The surface that the binder covers on this target, a bacterial integron gene cassette protein, is built mostly from helices, with a few loops alongside. It mixes leucine, valine and aromatic side chains with polar ones such as asparagine and serine.

The target sequence is: MNIFRSEPTSIAEWRQLVIEGQENAGFRLVEPVENYVVITLNAHTSNLAIASSVLAMDFLNYVHVKSNQHFQLLRTVGDQCLILAGLFPDRAKRKNVSADYFKNVGENAYYVLSFSAAPHQLDRSLFYQLFENFAELIEVLKAMRKLPACAH

The starting design, a helical minibinder of 65 residues, is: LKIRPSWSEEMRQLVYRLERAIKEGDVDEAISVLAEVLMKFPDSHDLVDDINNAVVKFLKEKRAQ

Modelled complex:
């Protein structure tokens, strides 16, 4: 089952959904955090469609980070755990893990990234903010999931 | 950090590597172990959880000193 009635295909479409999710959840994300979430959802657009329409496959089983760069692997883990915790809340139940498993693993991946010695692409303070706000981010995504543009 | 009976020898060696890294204060090695667990054994949720928590605890202690 696709979680979107019409799949978002642009940054602008994703930003509108995230803004509406913030409004409905009652949280206001600072701009760098909001931008990160919008970009991340846009980059995962095809994966989101697959996850919503495919039998219970775990995103973590599909980590295709080709690299000796632990930064990119950890970022992918944080991003995918956030998406799973916020948009696919039944996945923990199917995988027989605690309700907080994806929250714990994901926010901790961002925490580890805040120690990263490879700041070429993202500010270390941004990853610390993502860690600190991980629960709020989950709630924003859950609220976004309930919008009319999404299947309930 | 306890070894669980269901873990393979390779998983156990990753735990030993992490314990050594923590003892030696080696942040880069601890992060490397976490990354390797996530890359090779993403479905081993108990291993991922235990290694993740241990690495984060270690890093929090380092930040506090």
């Amino acid at each position: 089952m696709n979680i979107f009635r019409s799949e978002p295909t642009s940054i602008a479409e994703w930003r509108q959904l995230v803004i509406e999710g913030q409004e409905n959840a009652g949280f206001r994300l600072v701009e760098p955090v909001e931008n990160y979430v919008v970009i991340t959802l846009n980059a995962h657009t095809s994966n989101l469609a697959i996850a919503s329409s495919v039998l219970a496959m775990d995103f973590l089983n599909y980590v295709h980070v080709k690299s000796n760069q632990h930064f990119q692997l950890l970022r992918t883990v944080g991003d995918q755990c956030l998406i799973l915790a916020g948009l696919f809340p039944d996945r923990a139940k199917r995988k027989n893990v605690s309700a907080d498993y994806f929250k714990n693993v994901g926010e901790n991946a961002y925490y580890v990234l805040s120690f990263s010695a490879a700041p070429h692409q993202l500010d270390r303070s941004l990853f610390y903010q993502l860690f600190e706000n991980f629960a709020e981010l989950i709630e924003v995504l859950k609220a976004m999931r309930k919008l009319p543009a999404c299947a309930h | 950090l306890k070894i669980r009976p269901s873990w393979s020898e390779e998983m156990r060696q990753l735990v030993y590597r992490l314990e050594r890294a923590i003892k030696e204060g080696d942040v880069d090695e601890a992060i490397s172990v976490l990354a390797e667990v996530l890359m090779k054994f993403p479905d081993s949720h108990d291993l991922v959880d235990d290694i993740n928590n241990a690495v984060v605890k270690f890093l929090k202690e380092k930040r506090a000193q």

All structures and changes in binding described here are computed, and none is measured. Each round makes one or two replacements in the template, the best design so far, and is judged against it. Replaced residues always belong to the binder.

Round 1 combines Ile31Met in helix 2 with His45Phe in helix 3. Ile31 rests on the target's Val112, and His45 lies against its Lys95, Val97 and Tyr101. The pair is predicted to be strongly deleterious. Met31 keeps its partner and adds target Ser116, while Phe45 trades Lys95 for target Met57. A purely hydrocarbon ring may suit this partly polar site less well than histidine, but either replacement could be responsible.

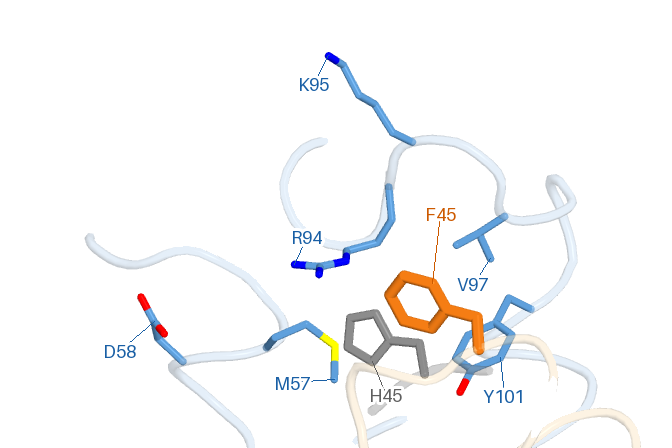
His45Phe, with the old side chain in gray, the new one in orange, and target residues including Met57, Lys95, Val97 and Tyr101 in blue. In every panel, a dashed line is a polar contact in that particular model; the text counts only contacts that most of the models share.

Round 2 makes Val48Ile in helix 3, where valine only grazes the target's Tyr101 and Val105. The replacement is predicted to be neutral and is not kept. Isoleucine sits more firmly on Val105, so there seems to be room for an extra carbon but little reward for it.

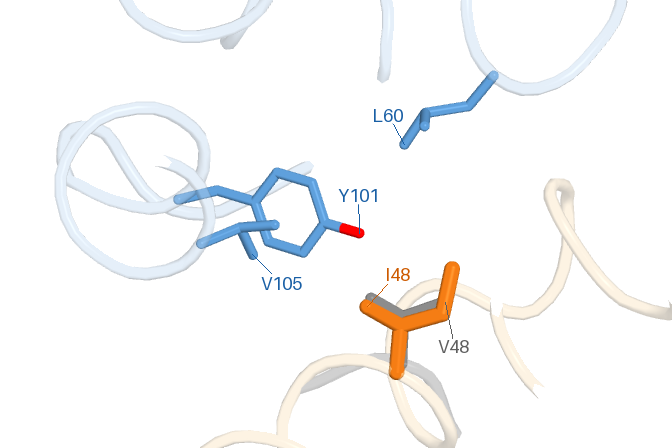
Val48Ile beside target Leu60, Tyr101 and Val105.

Round 3 pairs Val56Glu with Leu59Trp, both in helix 3. Val56 contacts the target's Asn108 and Tyr111, and Leu59 its Val112 and Phe115. The variant ranks far worse. It cannot be placed reliably on the target, so its contacts are unknown. Burying a charge and forcing in a bulky ring are both plausible causes.

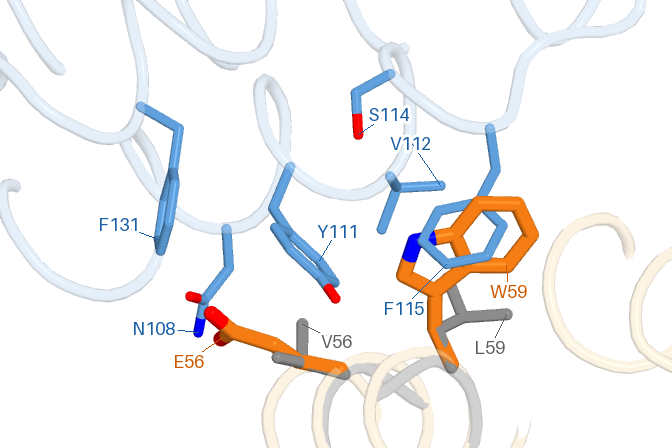
Val56Glu and Leu59Trp laid onto the template's pose, near target Asn108, Tyr111, Val112 and Phe115.

Round 4 tries Val56Thr with Lys60Ser. These positions are a turn apart in helix 3, and both old side chains touch target Tyr111. The combination is expected to reduce affinity. Both new residues still reach the tyrosine, and Thr56 adds a hydrogen bond to target Asn108. That bond perhaps fails to repay the loss of nonpolar surface against the ring.

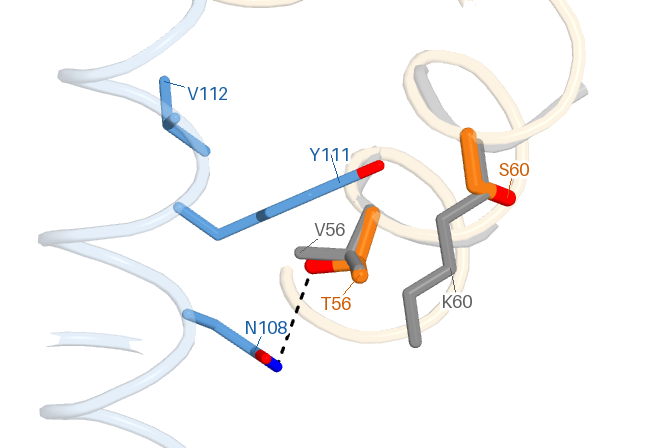
Val56Thr and Lys60Ser with target Asn108, Tyr111 and Val112.

Round 5 joins Asp43Ile to Lys60Arg. Asp43, in the loop between helices 2 and 3, hydrogen-bonds to target Asn61 and sits near the like charge of target Asp58, while Lys60 leans on target Tyr111. A large loss of affinity is predicted, and no dependable bound structure emerges. Removing a repulsion looks attractive, but isoleucine also gives up a side-chain hydrogen bond and may disturb the loop. The arginine's share is unknown.

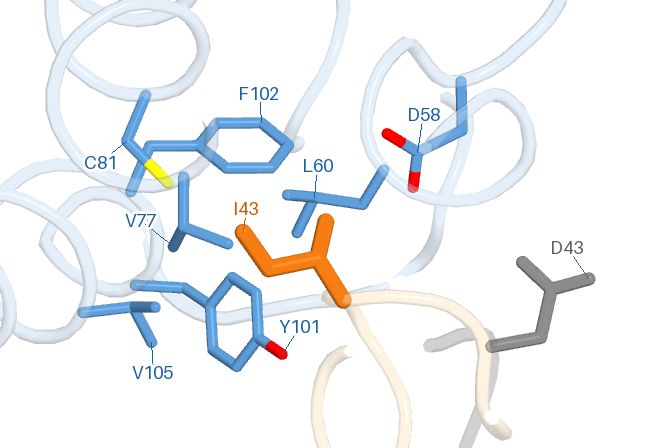
Asp43Ile superimposed on the template's pose, with target residues including Asp58, Leu60 and Tyr101.

Round 6 makes Asp49Glu and Leu59Phe in helix 3. Asp49 hydrogen-bonds to the target's Asn104, and Leu59 lies on its Val112 and Phe115. This design ranks far worse. Glu49 exchanges the hydrogen bond for contact with target Tyr101, Phe59 adds target Tyr111, and the binder's Met39 reaches target Val63. Extra contacts evidently do not guarantee a better fit, though this round cannot apportion the loss.

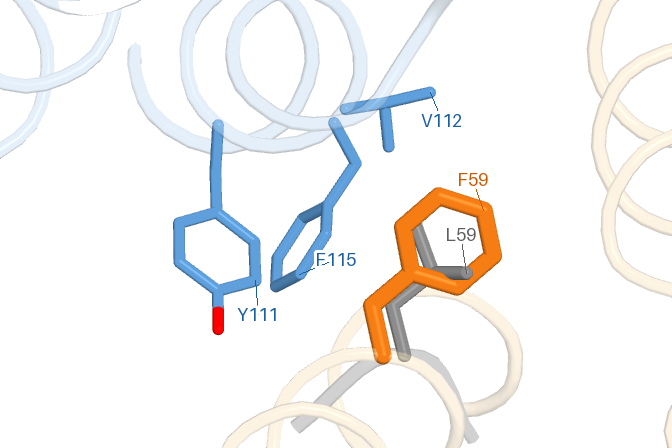
Leu59Phe among target Tyr111, Val112 and Phe115.

Round 7 combines Leu38Ala in helix 2 with Pro42Gln in the loop. Leu38 brushes the target's Leu73, Leu74 and Val77, and Pro42 sits against its Leu60 and Asn61. Together they are predicted to be deleterious. Ala38 retains only a light touch on Val77 and Gln42 loses Asn61, although the binder's Leu34 gains target Val112. Thinner cover over the hydrophobic patch is one possible cause.

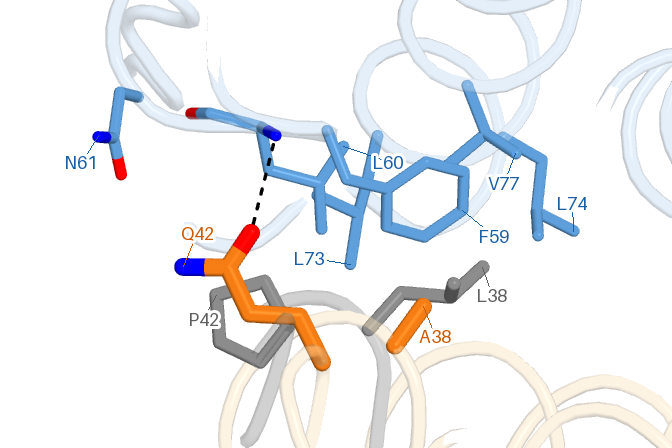
Leu38Ala and Pro42Gln with target Leu60, Asn61, Leu73, Leu74 and Val77.

Round 8 pairs Pro42Asn with Asp49Glu, changing the proline that touches target Leu60 and Asn61 and the aspartate bonded to target Asn104. The variant ranks better, and both replacements enter the template. Asn42 now contacts target Met57, and Glu49 lies against target Tyr101. The loop may settle differently without proline, or the longer acid may cover the ring usefully, but neither effect is isolated. Since Glu49 is acceptable here, suspicion for round 6 shifts toward Leu59Phe.

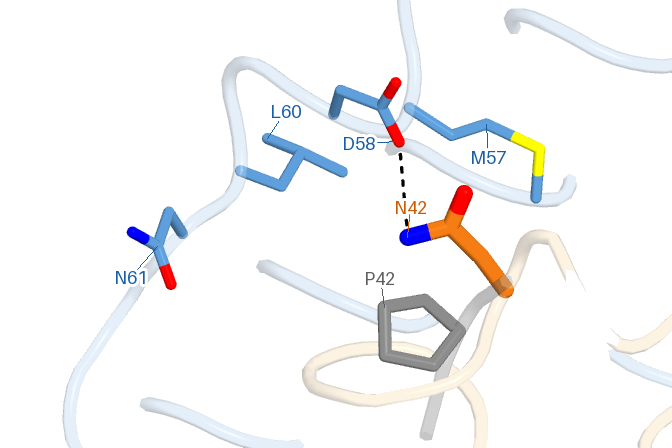
Pro42Asn near target Met57, Asp58, Leu60 and Asn61.

Round 9 makes Arg63Ile near the end of helix 3. The arginine lies on target Phe115 and hydrogen-bonds to the backbone of target Ser114. The replacement is expected to reduce affinity. Ile63 still touches Phe115, and the binder's Leu59 gains target Tyr111, but the hydrogen bond is gone. Nonpolar contact alone seems a poor substitute for arginine's reach and polar tip.

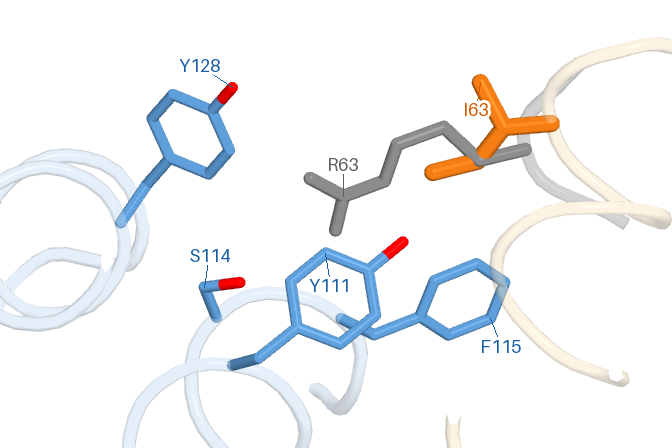
Arg63Ile with target Tyr111, Ser114, Phe115 and Tyr128.

Round 10 introduces Ala35Val in helix 2, where alanine touches target His70. This is predicted to be beneficial, and Val35 joins the template. Valine keeps His70 and also reaches the target's Leu73 and Leu74. Its added methyl groups probably fill hydrophobic space that alanine leaves empty, and as the only replacement it can take the credit.

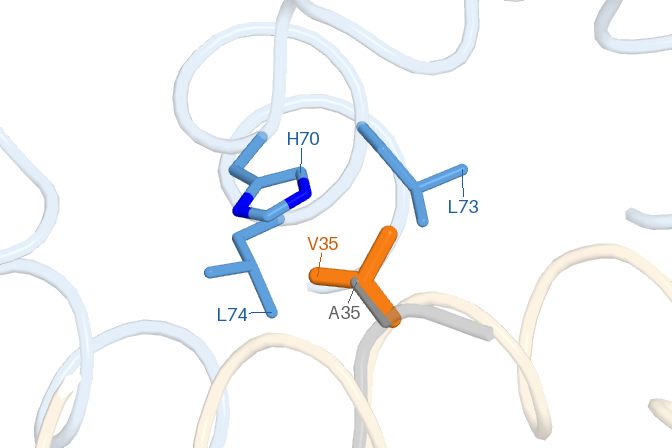
Ala35Val against target His70, Leu73 and Leu74.

Round 11 combines Ile31Glu in helix 2 with Lys62Phe in helix 3. The old residues contact the target's Val112 and Phe115, respectively. The result ranks worse. Each new side chain keeps the same partner, so the contacts alone offer no explanation. A carboxylate against valine may be costly, because it sheds water without finding a polar partner.

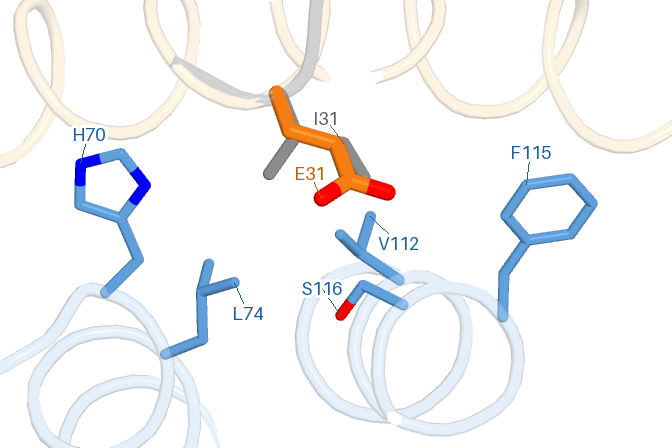
Ile31Glu with target His70, Leu74, Val112, Phe115 and Ser116.

Round 12 makes Gln13Glu in helix 1, at a position with no lasting contact with the target. Predicted affinity is essentially unchanged, and the template stays as it is. Glu13 also stays off the interface, which probably explains the indifference, although the binder's Asn42 picks up target Leu60.

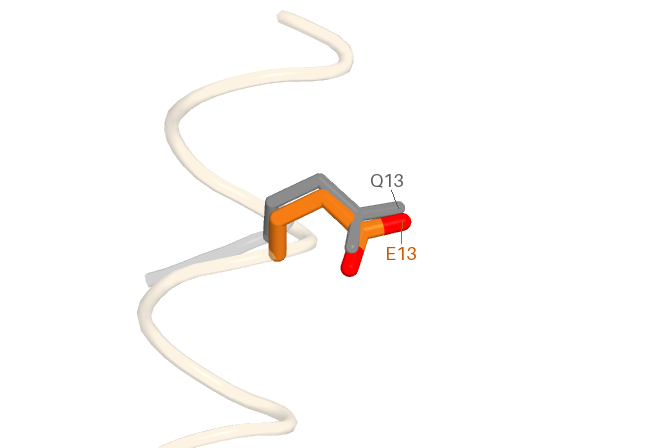
Gln13Glu, with no target residue near enough to be drawn.

Round 13 tries Glu49Phe and Asn52Trp in helix 3. Glu49 rests on target Tyr101, while Asn52 both touches and hydrogen-bonds to target Asn108. The pair is predicted to be highly deleterious, and no trustworthy bound arrangement is found. Tryptophan may be too large to replace a close pairing of amides, or the two new rings together may crowd the interface.

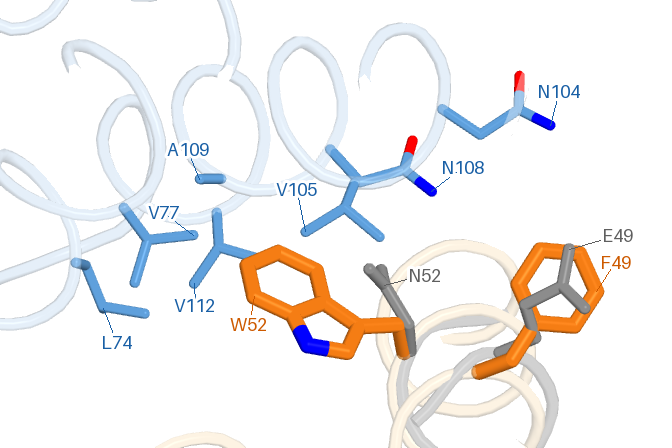
Glu49Phe and Asn52Trp laid onto the template's pose, with target residues including Asn104, Val105 and Asn108.

Round 14 applies Arg63Ile to the template that now carries Val35. Here the arginine touches the target's Tyr111 and Phe115 and bonds to the backbone of its Ser114. The variant ranks far worse. Ile63 keeps only Phe115, and the binder's Leu59 again gains Tyr111. The lost hydrogen bond is common to both attempts, and giving up the arginine's tyrosine contact may account for the larger penalty here.

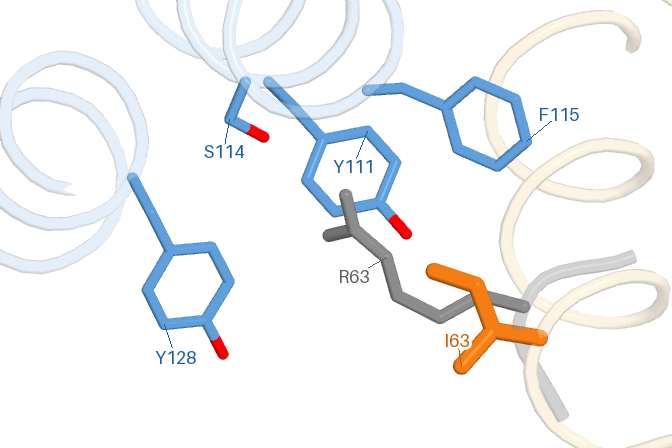
Arg63Ile beside target Tyr111, Ser114, Phe115 and Tyr128.

Round 15 pairs Val56Thr with Leu59Gly. Val56 sits on the target's Asn108 and Tyr111, and Leu59 on its Val112 and Phe115. Affinity is expected to fall sharply. Thr56 keeps its partners, but Gly59 only skims Tyr111 and Phe115. The binder's Lys60 gains a backbone hydrogen bond with Tyr111, yet its Val35 loses target Leu74, its Asn52 loses the bond to Asn108, and its Arg63 loses Tyr111. Glycine removes a hydrophobic side chain and tends to weaken helices, which could explain such widespread loosening, though threonine may contribute.

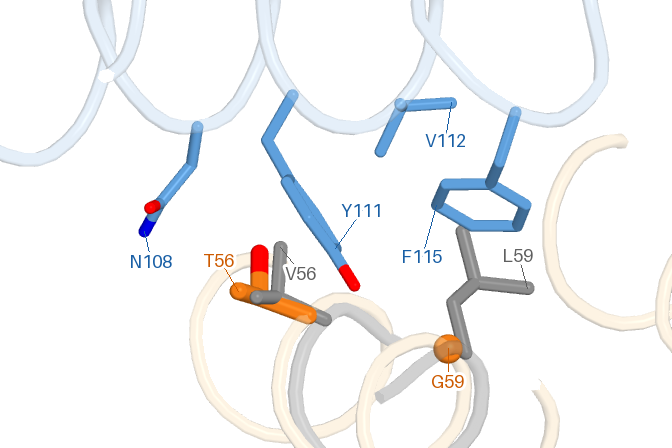
Val56Thr and Leu59Gly with target Asn108, Tyr111, Val112 and Phe115.

Round 16 makes Glu49Trp, replacing the glutamate that lies on target Tyr101. The change is predicted to be neutral and is not carried forward. Trp49 touches Tyr101 and target Asn104, the binder's Val48 gains Tyr101, and its Asn53 hydrogen-bonds to the target's Asn104 and Asn108. Why these contacts bring no benefit is unclear. Position 49 does accept a large ring, which points toward Asn52Trp as the likelier problem in round 13.

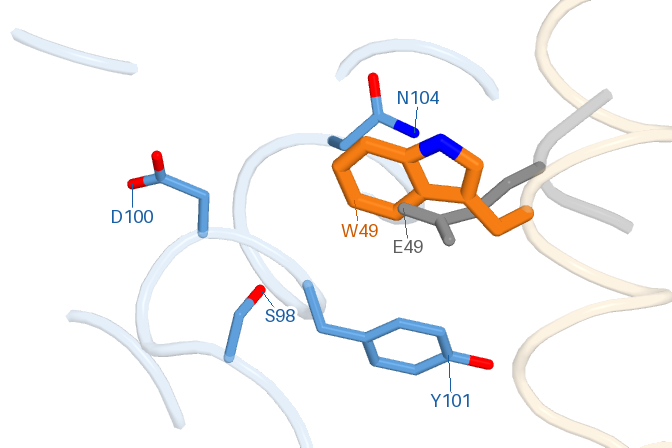
Glu49Trp near target Ser98, Asp100, Tyr101 and Asn104.

Round 17 tests Leu59Phe alone, at the leucine that contacts the target's Val112 and Phe115. It ranks far worse. Phe59 keeps both partners, but the binder's Arg63 loses its hydrogen bond to the backbone of target Ser114. Every variant with phenylalanine, tryptophan or glycine here fares badly, suggesting that the site favors leucine's size and shape, although only phenylalanine is tested in isolation.

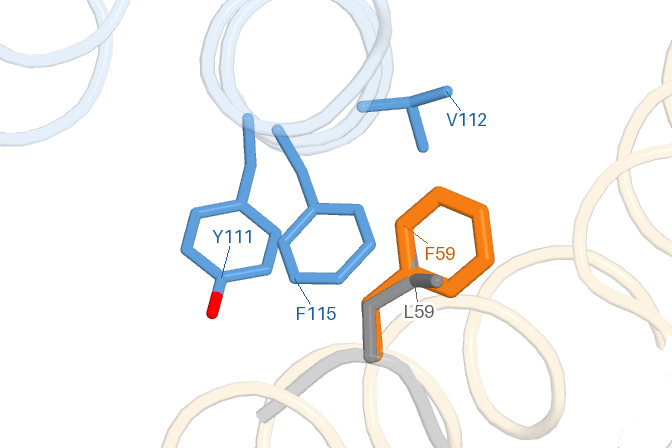
Leu59Phe against target Tyr111, Val112 and Phe115.

The best design overall is the template from round 10, which carries Ala35Val, Pro42Asn and Asp49Glu. It ranks far better than the starting design, and its interface is modelled with confidence.

Its sequence is: LKIRPSWSEEMRQLVYRLERAIKEGDVDEAISVLVEVLMKFNDSHDLVEDINNAVVKFLKEKRAQ

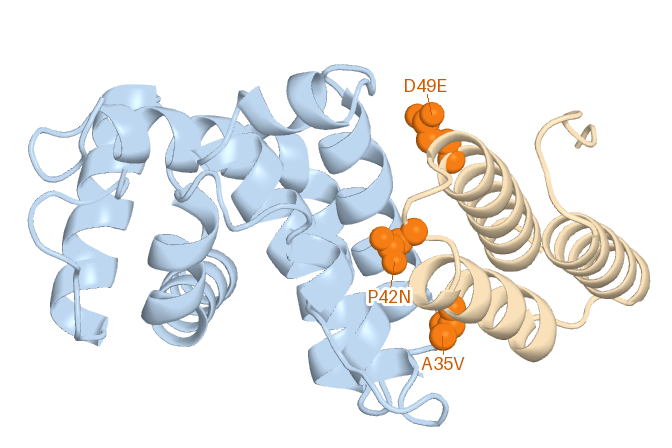
The whole final complex, with the target in pale blue, the binder in pale orange, and side chains that differ from the start as orange spheres.

The predictions favor a binder that meets this target with helices 2 and 3, using hydrophobic side chains of moderate size and well-placed hydrogen bonds. The firmest evidence supports valine at binder position 35 against the target's His70, Leu73 and Leu74, leucine at 59 against its Val112 and Phe115, and arginine at 63 reaching the backbone of its Ser114. Paired replacements suggest, less certainly, keeping the binder's Ile31, Leu38 and Val56 for nonpolar packing, Asn52 for its hydrogen bond, His45 for its partly polar site, and Lys60 and Lys62 for their long chains against aromatic rings. Binder Asn42 and Glu49 are favored as a pair, while positions 13, 48 and 49 show some latitude.

The predictions argue against an aromatic ring or glycine at binder position 59 and against losing the hydrogen bond at 63. More tentatively, they disfavor bulk at 52 and polar or charged side chains at 31 and 56. Added size is favored where it appears to fill an existing gap, as at 35, and extra contacts alone are no reason to expect tighter binding.